The target is the flagellar FliJ protein from Tibeticola.

Target sequence: MTSATAILRRAATFEKLRADADAEQQRLARLLKAHQDTASDARRKLEQLQVYRAEYLERMRALEAQPGRWGEVRGMRAFLLRLDEAIRAQEAEVDRTRAAVDQATGAWTQARQRVMAFDQLSERQREELRALAVQEGRRELQEWSALAATGDGSLSRPAPL

Starting nanobody (residues numbered sequentially, with no antibody scheme): QVQLQESGGGLVQAGGSLRLSCAASGRTDGINVMAWFRQTPGKEREFVAAIILDLNLALYADSVKGRLTISRGNAKNTVSLQMNVLKPDDTAVYYCAAMDISGDRLEFYWGQGTQVTVSS

Predicted complex (target, then binder):
Amino acid sequence: MTSATAILRRAATFEKLRADADAEQQRLARLLKAHQDTASDARRKLEQLQVYRAEYLERMRALEAQPGRWGEVRGMRAFLLRLDEAIRAQEAEVDRTRAAVDQATGAWTQARQRVMAFDQLSERQREELRALAVQEGRRELQEWSALAATGDGSLSRPAPL
Amino acid sequence: QVQLQESGGGLVQAGGSLRLSCAASGRTDGINVMAWFRQTPGKEREFVAAIILDLNLALYADSVKGRLTISRGNAKNTVSLQMNVLKPDDTAVYYCAAMDISGDRLEFYWGQGTQVTVSS
């Protein structure tokens, strides 16, 4: 088995591994995007809830200043208590979705690094093959030159590439 | 003015289900929250559930979480309260409420109430 045959076999193996790693990287990129969209939506919802809470609290304070509105004040206080619970739950959701983005980013980054590693391994095999081809061509030329210098025409000339 | 029309009350056995509906009519363009309250004789009205309409966000009292579901109805400014696994303690008059914060003051509107009776 020639060295060129072994180099070509390794290069083909690394290219297959790169293609598989690239498919996984693309899958993880889609998942990362989905997590990023979910995190953005969660943050937007929290901001909306915080705006509404501020508006309702302002109106409740104005209502508290009016005599005879006590039942409505009690109802609004009960509502605001539940809104505060929803805001706390949404804060936890924002934290959860941020953590999911961080994890998906890590997974995507590792998959990208694998693609790059197999690309580098495949390119090293191609560089080795090119170096071997140059070395073999130079050796053939040196043999031809040595025979020409001695006057012995019995050796074969290098075939053109 | 805003008018609230409730429907769907009645008598049901414990463990059963009912669906209440409420529709708001009149000047409804400032209504942003619709809610359900309930009252038993001799007690104050208590909060049951609310929905912030433009966020489609439901809020519940602890006593009803997991059993009651508030949702928007098909028509504009309509809500419903799906009541499952009903208990005798759920017996009350159920009132629809609407909150309008479009002006300088909070306006609260109440329906006439619908009776829910849960027998053991």

All structures and binding outcomes here are computed predictions, and none has been tested by experiment.

## Variant 1: L55N

Predicted affinity falls sharply with L55N. In the starting design, which is the first template, the binder's Leu55 sits in CDR2 and rests against the target's Gln48, Leu49 and Tyr52. Asparagine is close to leucine in size, but it ends in a polar amide that is costly to bury without hydrogen-bond partners. The variant has no reliable docked arrangement, so its new contacts cannot be read. A reasonable inference is that this patch needs leucine's nonpolar surface. The template keeps Leu55.

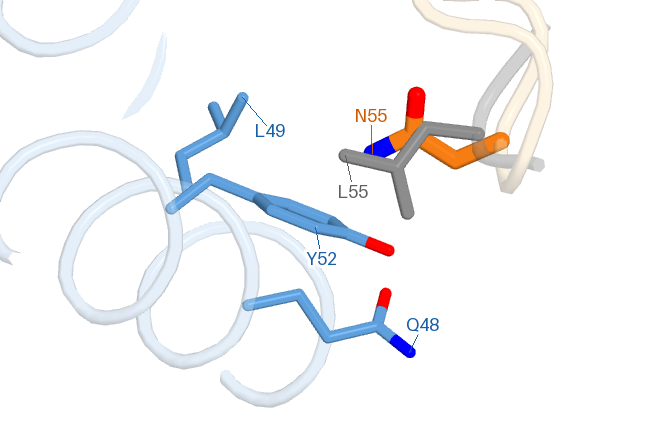
L55N laid onto the earlier design's pose beside target Gln48, Leu49 and Tyr52, with the old side chain gray, the new one orange and the target's residues blue. In every panel, a dashed line is a polar contact in that particular model; some don't hold up in repeat predictions, and the text doesn't count them.

## Variant 2: D54F

D54F is disfavored by the calculation. The binder's Asp54, also in CDR2, lies against the target's Tyr52 and forms a hydrogen bond with it. Phenylalanine could in principle stack with a tyrosine, but it is bulkier and cannot make that bond, and the modelled complex becomes uncertain. The polar contact is probably worth more here than an added ring, so Asp54 stays.

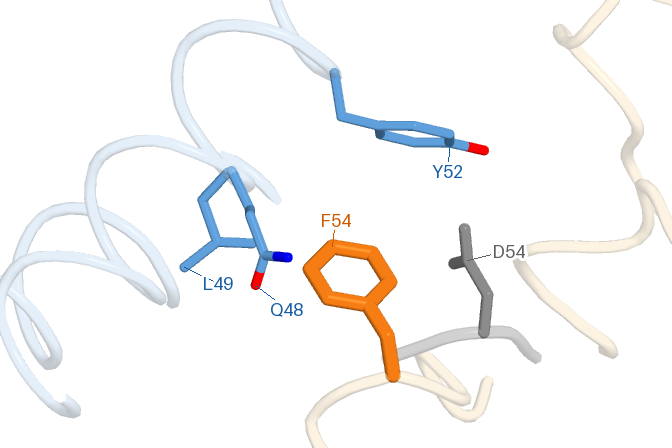
D54F with the target's Gln48, Leu49 and Tyr52.

## Variant 3: I52T

The substitution I52T is predicted to impair binding severely. In the template, CDR2 residue Ile52 touches both Tyr52 and Phe79 of the target. Threonine preserves the branched shape near the backbone, but it is shorter and brings a hydroxyl into these aromatic surroundings. No dependable placement emerges for the variant. Lost hydrophobic contact is the likely cause, and the substitution is dropped.

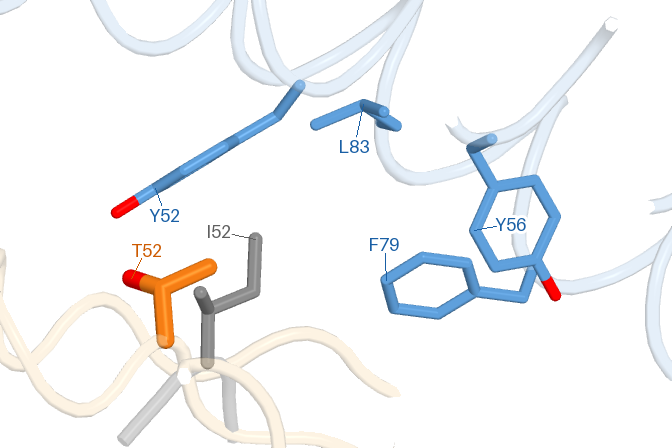
I52T with the target's Tyr52, Tyr56, Phe79 and Leu83.

## Variant 4: L57T

With L57T, the modelled interface improves. The binder's Leu57 in CDR2 makes a nonpolar contact with the target's Leu49, whereas Thr57 hydrogen-bonds to the target's Lys45. A hydroxyl is a natural partner for a lysine, which may explain why threonine suits this spot.

The changes reach beyond the substituted residue. In CDR3, Ile101 gains contact with the target's Tyr52, and Ser102 forms a hydrogen bond to its Glu55. Meanwhile the binder's Asn32 and Val33 lose their contacts with target Tyr56, and its Ile52 leaves Phe79. The gain may therefore reflect a resettling of the interface as well as the new bond. This variant becomes the template.

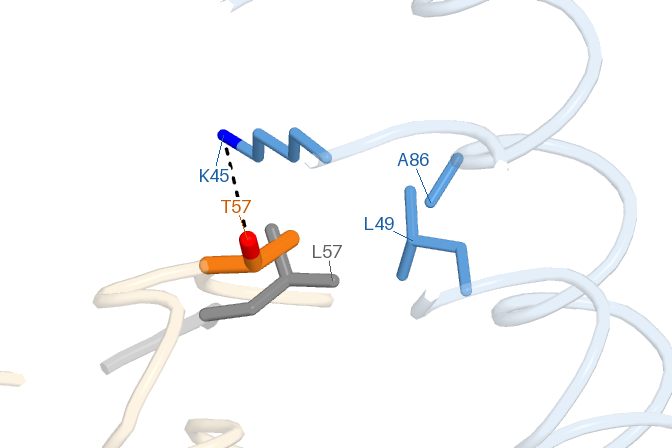
L57T with the target's Lys45, Leu49 and Ala86.

## Variant 5: N32S

N32S lowers predicted affinity. In the current template, Asn32 of CDR1 only grazes the target's Tyr52, while Ser32 forms a hydrogen bond to it. The binder's Val33 also reaches that tyrosine, and its Ile101 and Arg105 gain contacts with target Arg59 and Gln66, respectively. However, Asp54 and Leu55 in CDR2 both lose their hold on Tyr52, including the Asp54 hydrogen bond.

It appears that engaging the tyrosine from CDR1 does not repay losing it from CDR2. A new hydrogen bond has to be weighed against whatever disappears with it. Asn32 is retained.

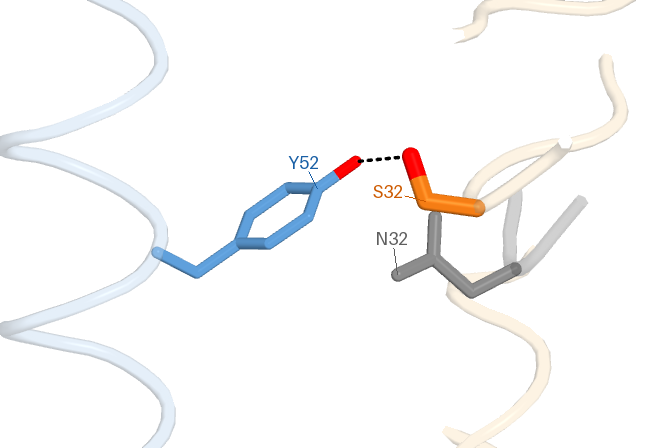
N32S with the target's Tyr52.

## Variant 6: I101M

The modelled interface deteriorates with I101M. The template's Ile101, in CDR3, nestles against the target's Tyr52, Tyr56 and Phe79. The longer, more flexible methionine keeps the tyrosines and gives up Phe79, reaching Glu55 and Arg59 instead and making a backbone hydrogen bond to Arg59.

Elsewhere, the binder's Ile52 regains Phe79, but its Arg105 comes close to the target's Arg69, which carries the same charge. As in the previous variant, Asp54 and Leu55 part from target Tyr52. That loss, perhaps with some charge repulsion, plausibly outweighs the new contacts, and Ile101 remains.

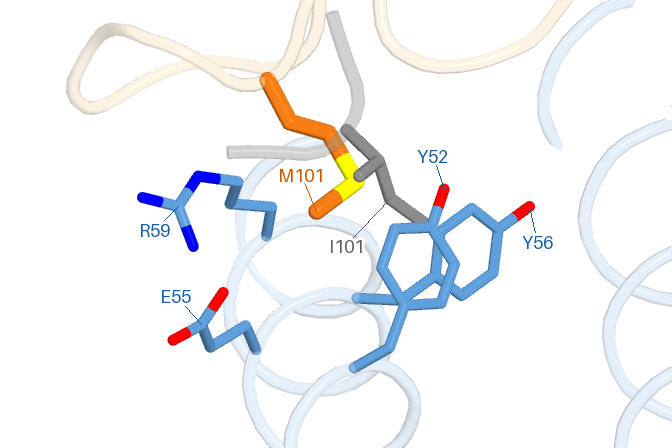
I101M with the target's Tyr52, Glu55, Tyr56 and Arg59, the old binder laid onto the new pose.

## Variant 7: D104S

D104S leaves predicted affinity essentially unchanged. Asp104 in CDR3 has only a glancing contact with the target's Arg59, and Ser104 has no consistent partner on the target. An aspartate near an arginine may look valuable, but this one forms no salt bridge and seems to contribute little. With no advantage to carry forward, the template stays as it is.

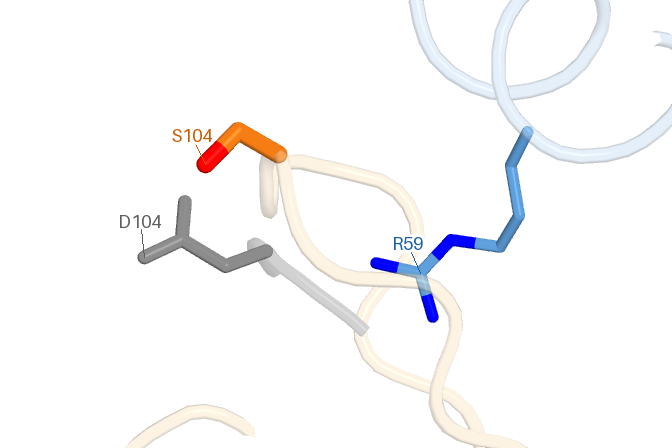
D104S with the target's Arg59.

## Variant 8: L55V

The calculation strongly disfavors L55V. In this template, the binder's Leu55 spans the target's Lys45, Gln48, Leu49 and Tyr52. Valine, a carbon shorter and branched closer to the backbone, touches only Gln48. The hydrogen bond from binder Ser102 to target Glu55 is lost as well.

Read together with L55N, this suggests that position 55 needs both nonpolar character and reach. Asparagine has roughly the length and valine has the chemistry, but leucine has both, and it is kept.

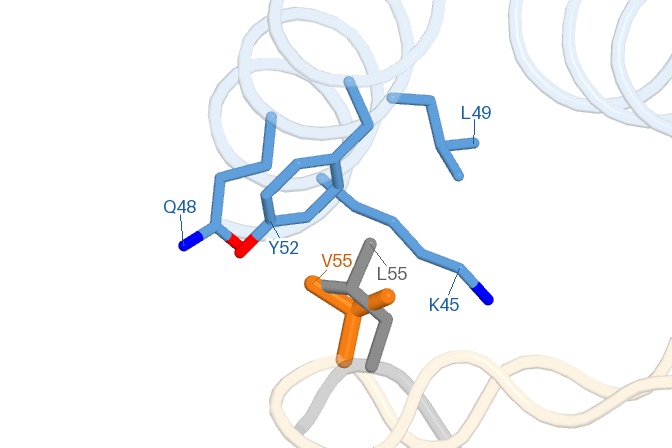
L55V with the target's Lys45, Gln48, Leu49 and Tyr52.

## Variant 9: I101F

I101F brings a large fall in predicted affinity. Ile101 of the binder sits among the target's Tyr52, Tyr56 and Phe79, where another aromatic ring might seem at home. Yet the calculation cannot place the variant with confidence. Since both methionine and phenylalanine fare worse than isoleucine, the site probably suits a compact, branched side chain better than a longer or broader one. The template is unchanged.

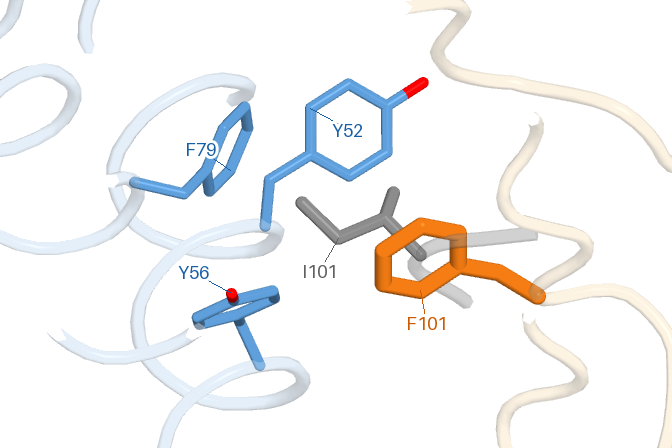
I101F laid onto the earlier design's pose, with the target's Tyr52, Tyr56 and Phe79.

## Variant 10: L106I

L106I is predicted to impair binding greatly. Leu106 in CDR3 leans on the target's Arg59 and Met76. Isoleucine has the same atoms, with the branch moved next to the backbone, yet the variant lacks a trustworthy binding geometry. The shifted branch may disturb the loop's conformation or its fit, though the contacts do not explain so large an effect. Leu106 stays.

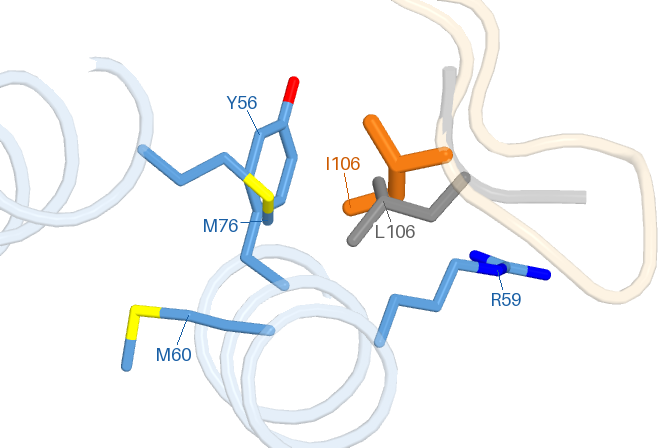
L106I with the target's Tyr56, Arg59, Met60 and Met76.

## Variant 11: V33I

Predicted affinity declines with V33I. The binder's Val33 in CDR1 contacts the target's Phe79, whereas Ile33, larger by one carbon, contacts Tyr56 instead. The bond between binder Ser102 and target Glu55 also disappears. The extra bulk seems to shift the local fit, exchanging one aromatic partner for another at a net cost. Valine is retained.

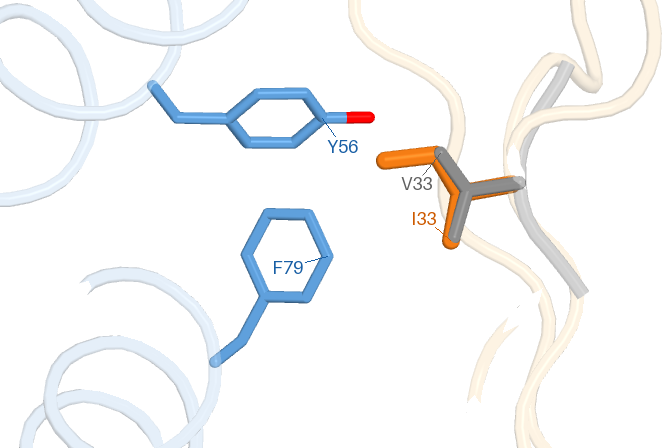
V33I with the target's Tyr56 and Phe79.

## Variant 12: L59Y

With L59Y, the modelled interface deteriorates badly. Leu59 in CDR2 fits against the target's Phe79 and Arg82. Tyrosine can pair well with either kind of residue, but it needs room for a rigid ring and a hydroxyl. The variant's position on the target is left unresolved, so crowding is a plausible explanation that cannot be confirmed. The substitution is not carried forward.

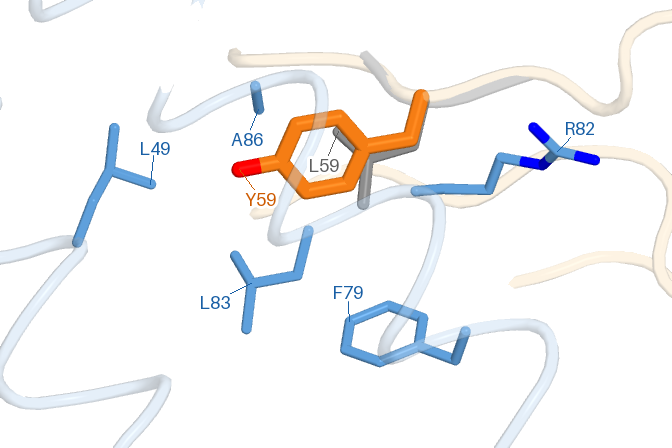
L59Y laid onto the earlier design's pose, with the target's Leu49, Phe79, Arg82, Leu83 and Ala86.

## Variant 13: M99F

M99F is favored by the calculation. In the template, Met99 of CDR3 touches the target's Tyr56. Phe99 preserves that contact and adds one with Phe79. Unlike positions 59 and 101 of the binder, this site apparently has room for a ring, whose broad, rigid face can meet both aromatic residues. The template now carries L57T+M99F.

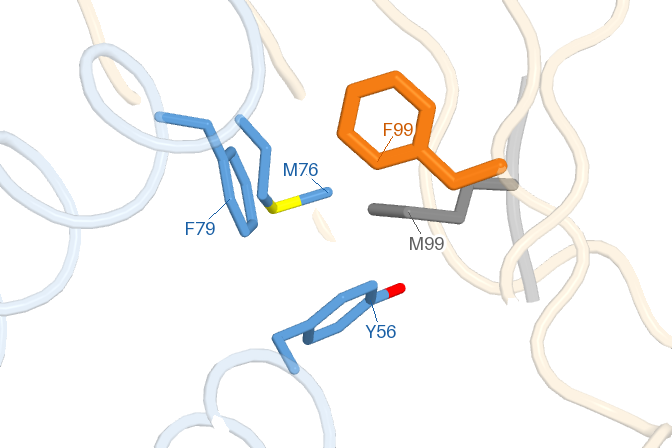
M99F with the target's Tyr56, Met76 and Phe79.

## Variant 14: N32Y

Predicted affinity drops steeply with N32Y. The binder's Asn32 still only brushes the target's Tyr52, so a larger residue might be expected to extend the contact. Instead, the model no longer settles on a credible complex. Both serine and tyrosine are disfavored here, which suggests that asparagine helps shape CDR1 or its surroundings in a way its light contact does not reveal. Asn32 stays in the template.

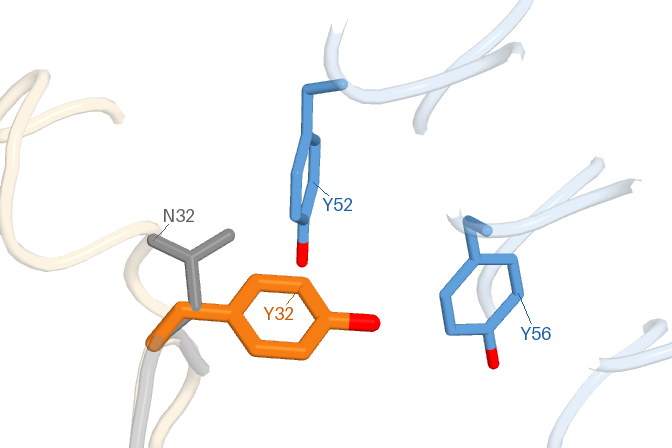
N32Y with the target's Tyr52 and Tyr56.

## Variant 15: E107G

E107G is predicted to improve binding. Glu107 in CDR3 makes no lasting contact with the target, and Gly107 only skims its Leu63 and Met76. The larger changes occur elsewhere. The binder's Leu55 and Thr57 settle against target Lys45, its Phe99 exchanges Phe79 for Arg59, and its Leu106 leaves Met76.

Glycine's own contacts seem too faint to account for the gain. More likely, removing a charged side chain and freeing the backbone lets CDR3 sit differently. The substitution joins the template.

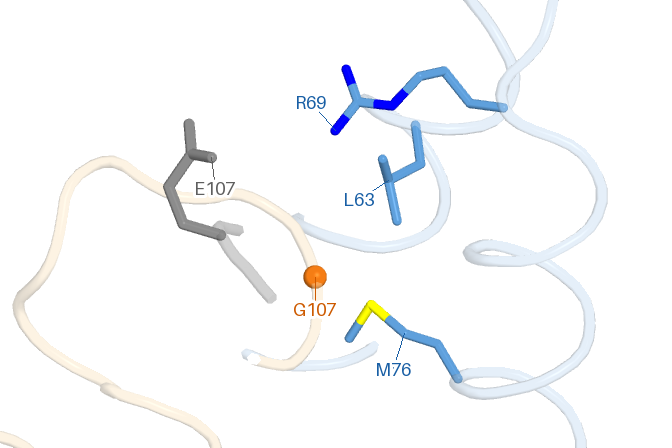
E107G with the target's Leu63, Arg69 and Met76.

## The resulting design

The best design overall is L57T+M99F+E107G. The calculation favors it over the starting nanobody by a wide margin, although confidence in its modelled interface is only moderate.

Final sequence: QVQLQESGGGLVQAGGSLRLSCAASGRTDGINVMAWFRQTPGKEREFVAAIILDLNTALYADSVKGRLTISRGNAKNTVSLQMNVLKPDDTAVYYCAAFDISGDRLGFYWGQGTQVTVSS

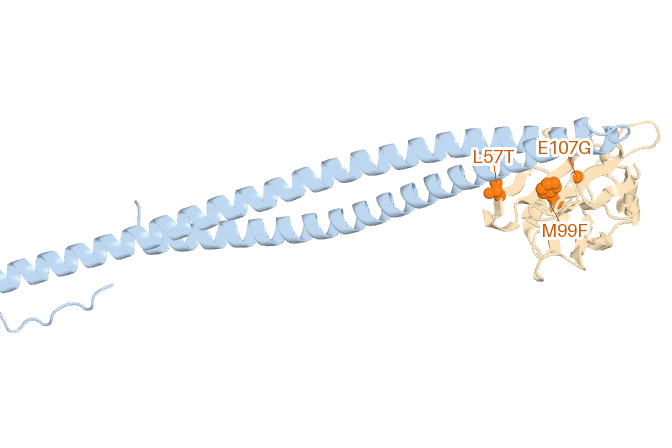
The whole final complex, with the target pale blue, the binder pale orange and the side chains that differ from the start as orange spheres.

## What the target wants from a binder

The predictions favor a binder that covers the target's helical surface around Tyr52, Tyr56 and Phe79 with closely fitted hydrophobic side chains. On the binder, that means valine at 33, isoleucine at 52 and 101, leucine at 55 and 59, and phenylalanine at 99. Further along CDR3, Leu106 is preferred to isoleucine and ends up against target Ala62 and Leu63, while glycine is favored at 107. Position 104 tolerates serine.

Polar residues are favored where they have a partner. In the final model, the binder's Thr57 bonds to target Lys45, Asp54 to Tyr52, and Asn32 to Tyr56, while the CDR3 backbone bonds to Arg59. Salt bridges join binder Glu44, Asp62 and Arg105 to target Arg74, Arg82 and Glu72, respectively, though no variant tests them.

The calculations argue against polar replacements at binder positions 52 and 55, a shorter side chain at 55, extra bulk or length at 33 and 101, and aromatic rings at 32, 54, 59 and 101. They also disfavor the substitutions that gain new contacts while pulling CDR2 away from the target's Tyr52.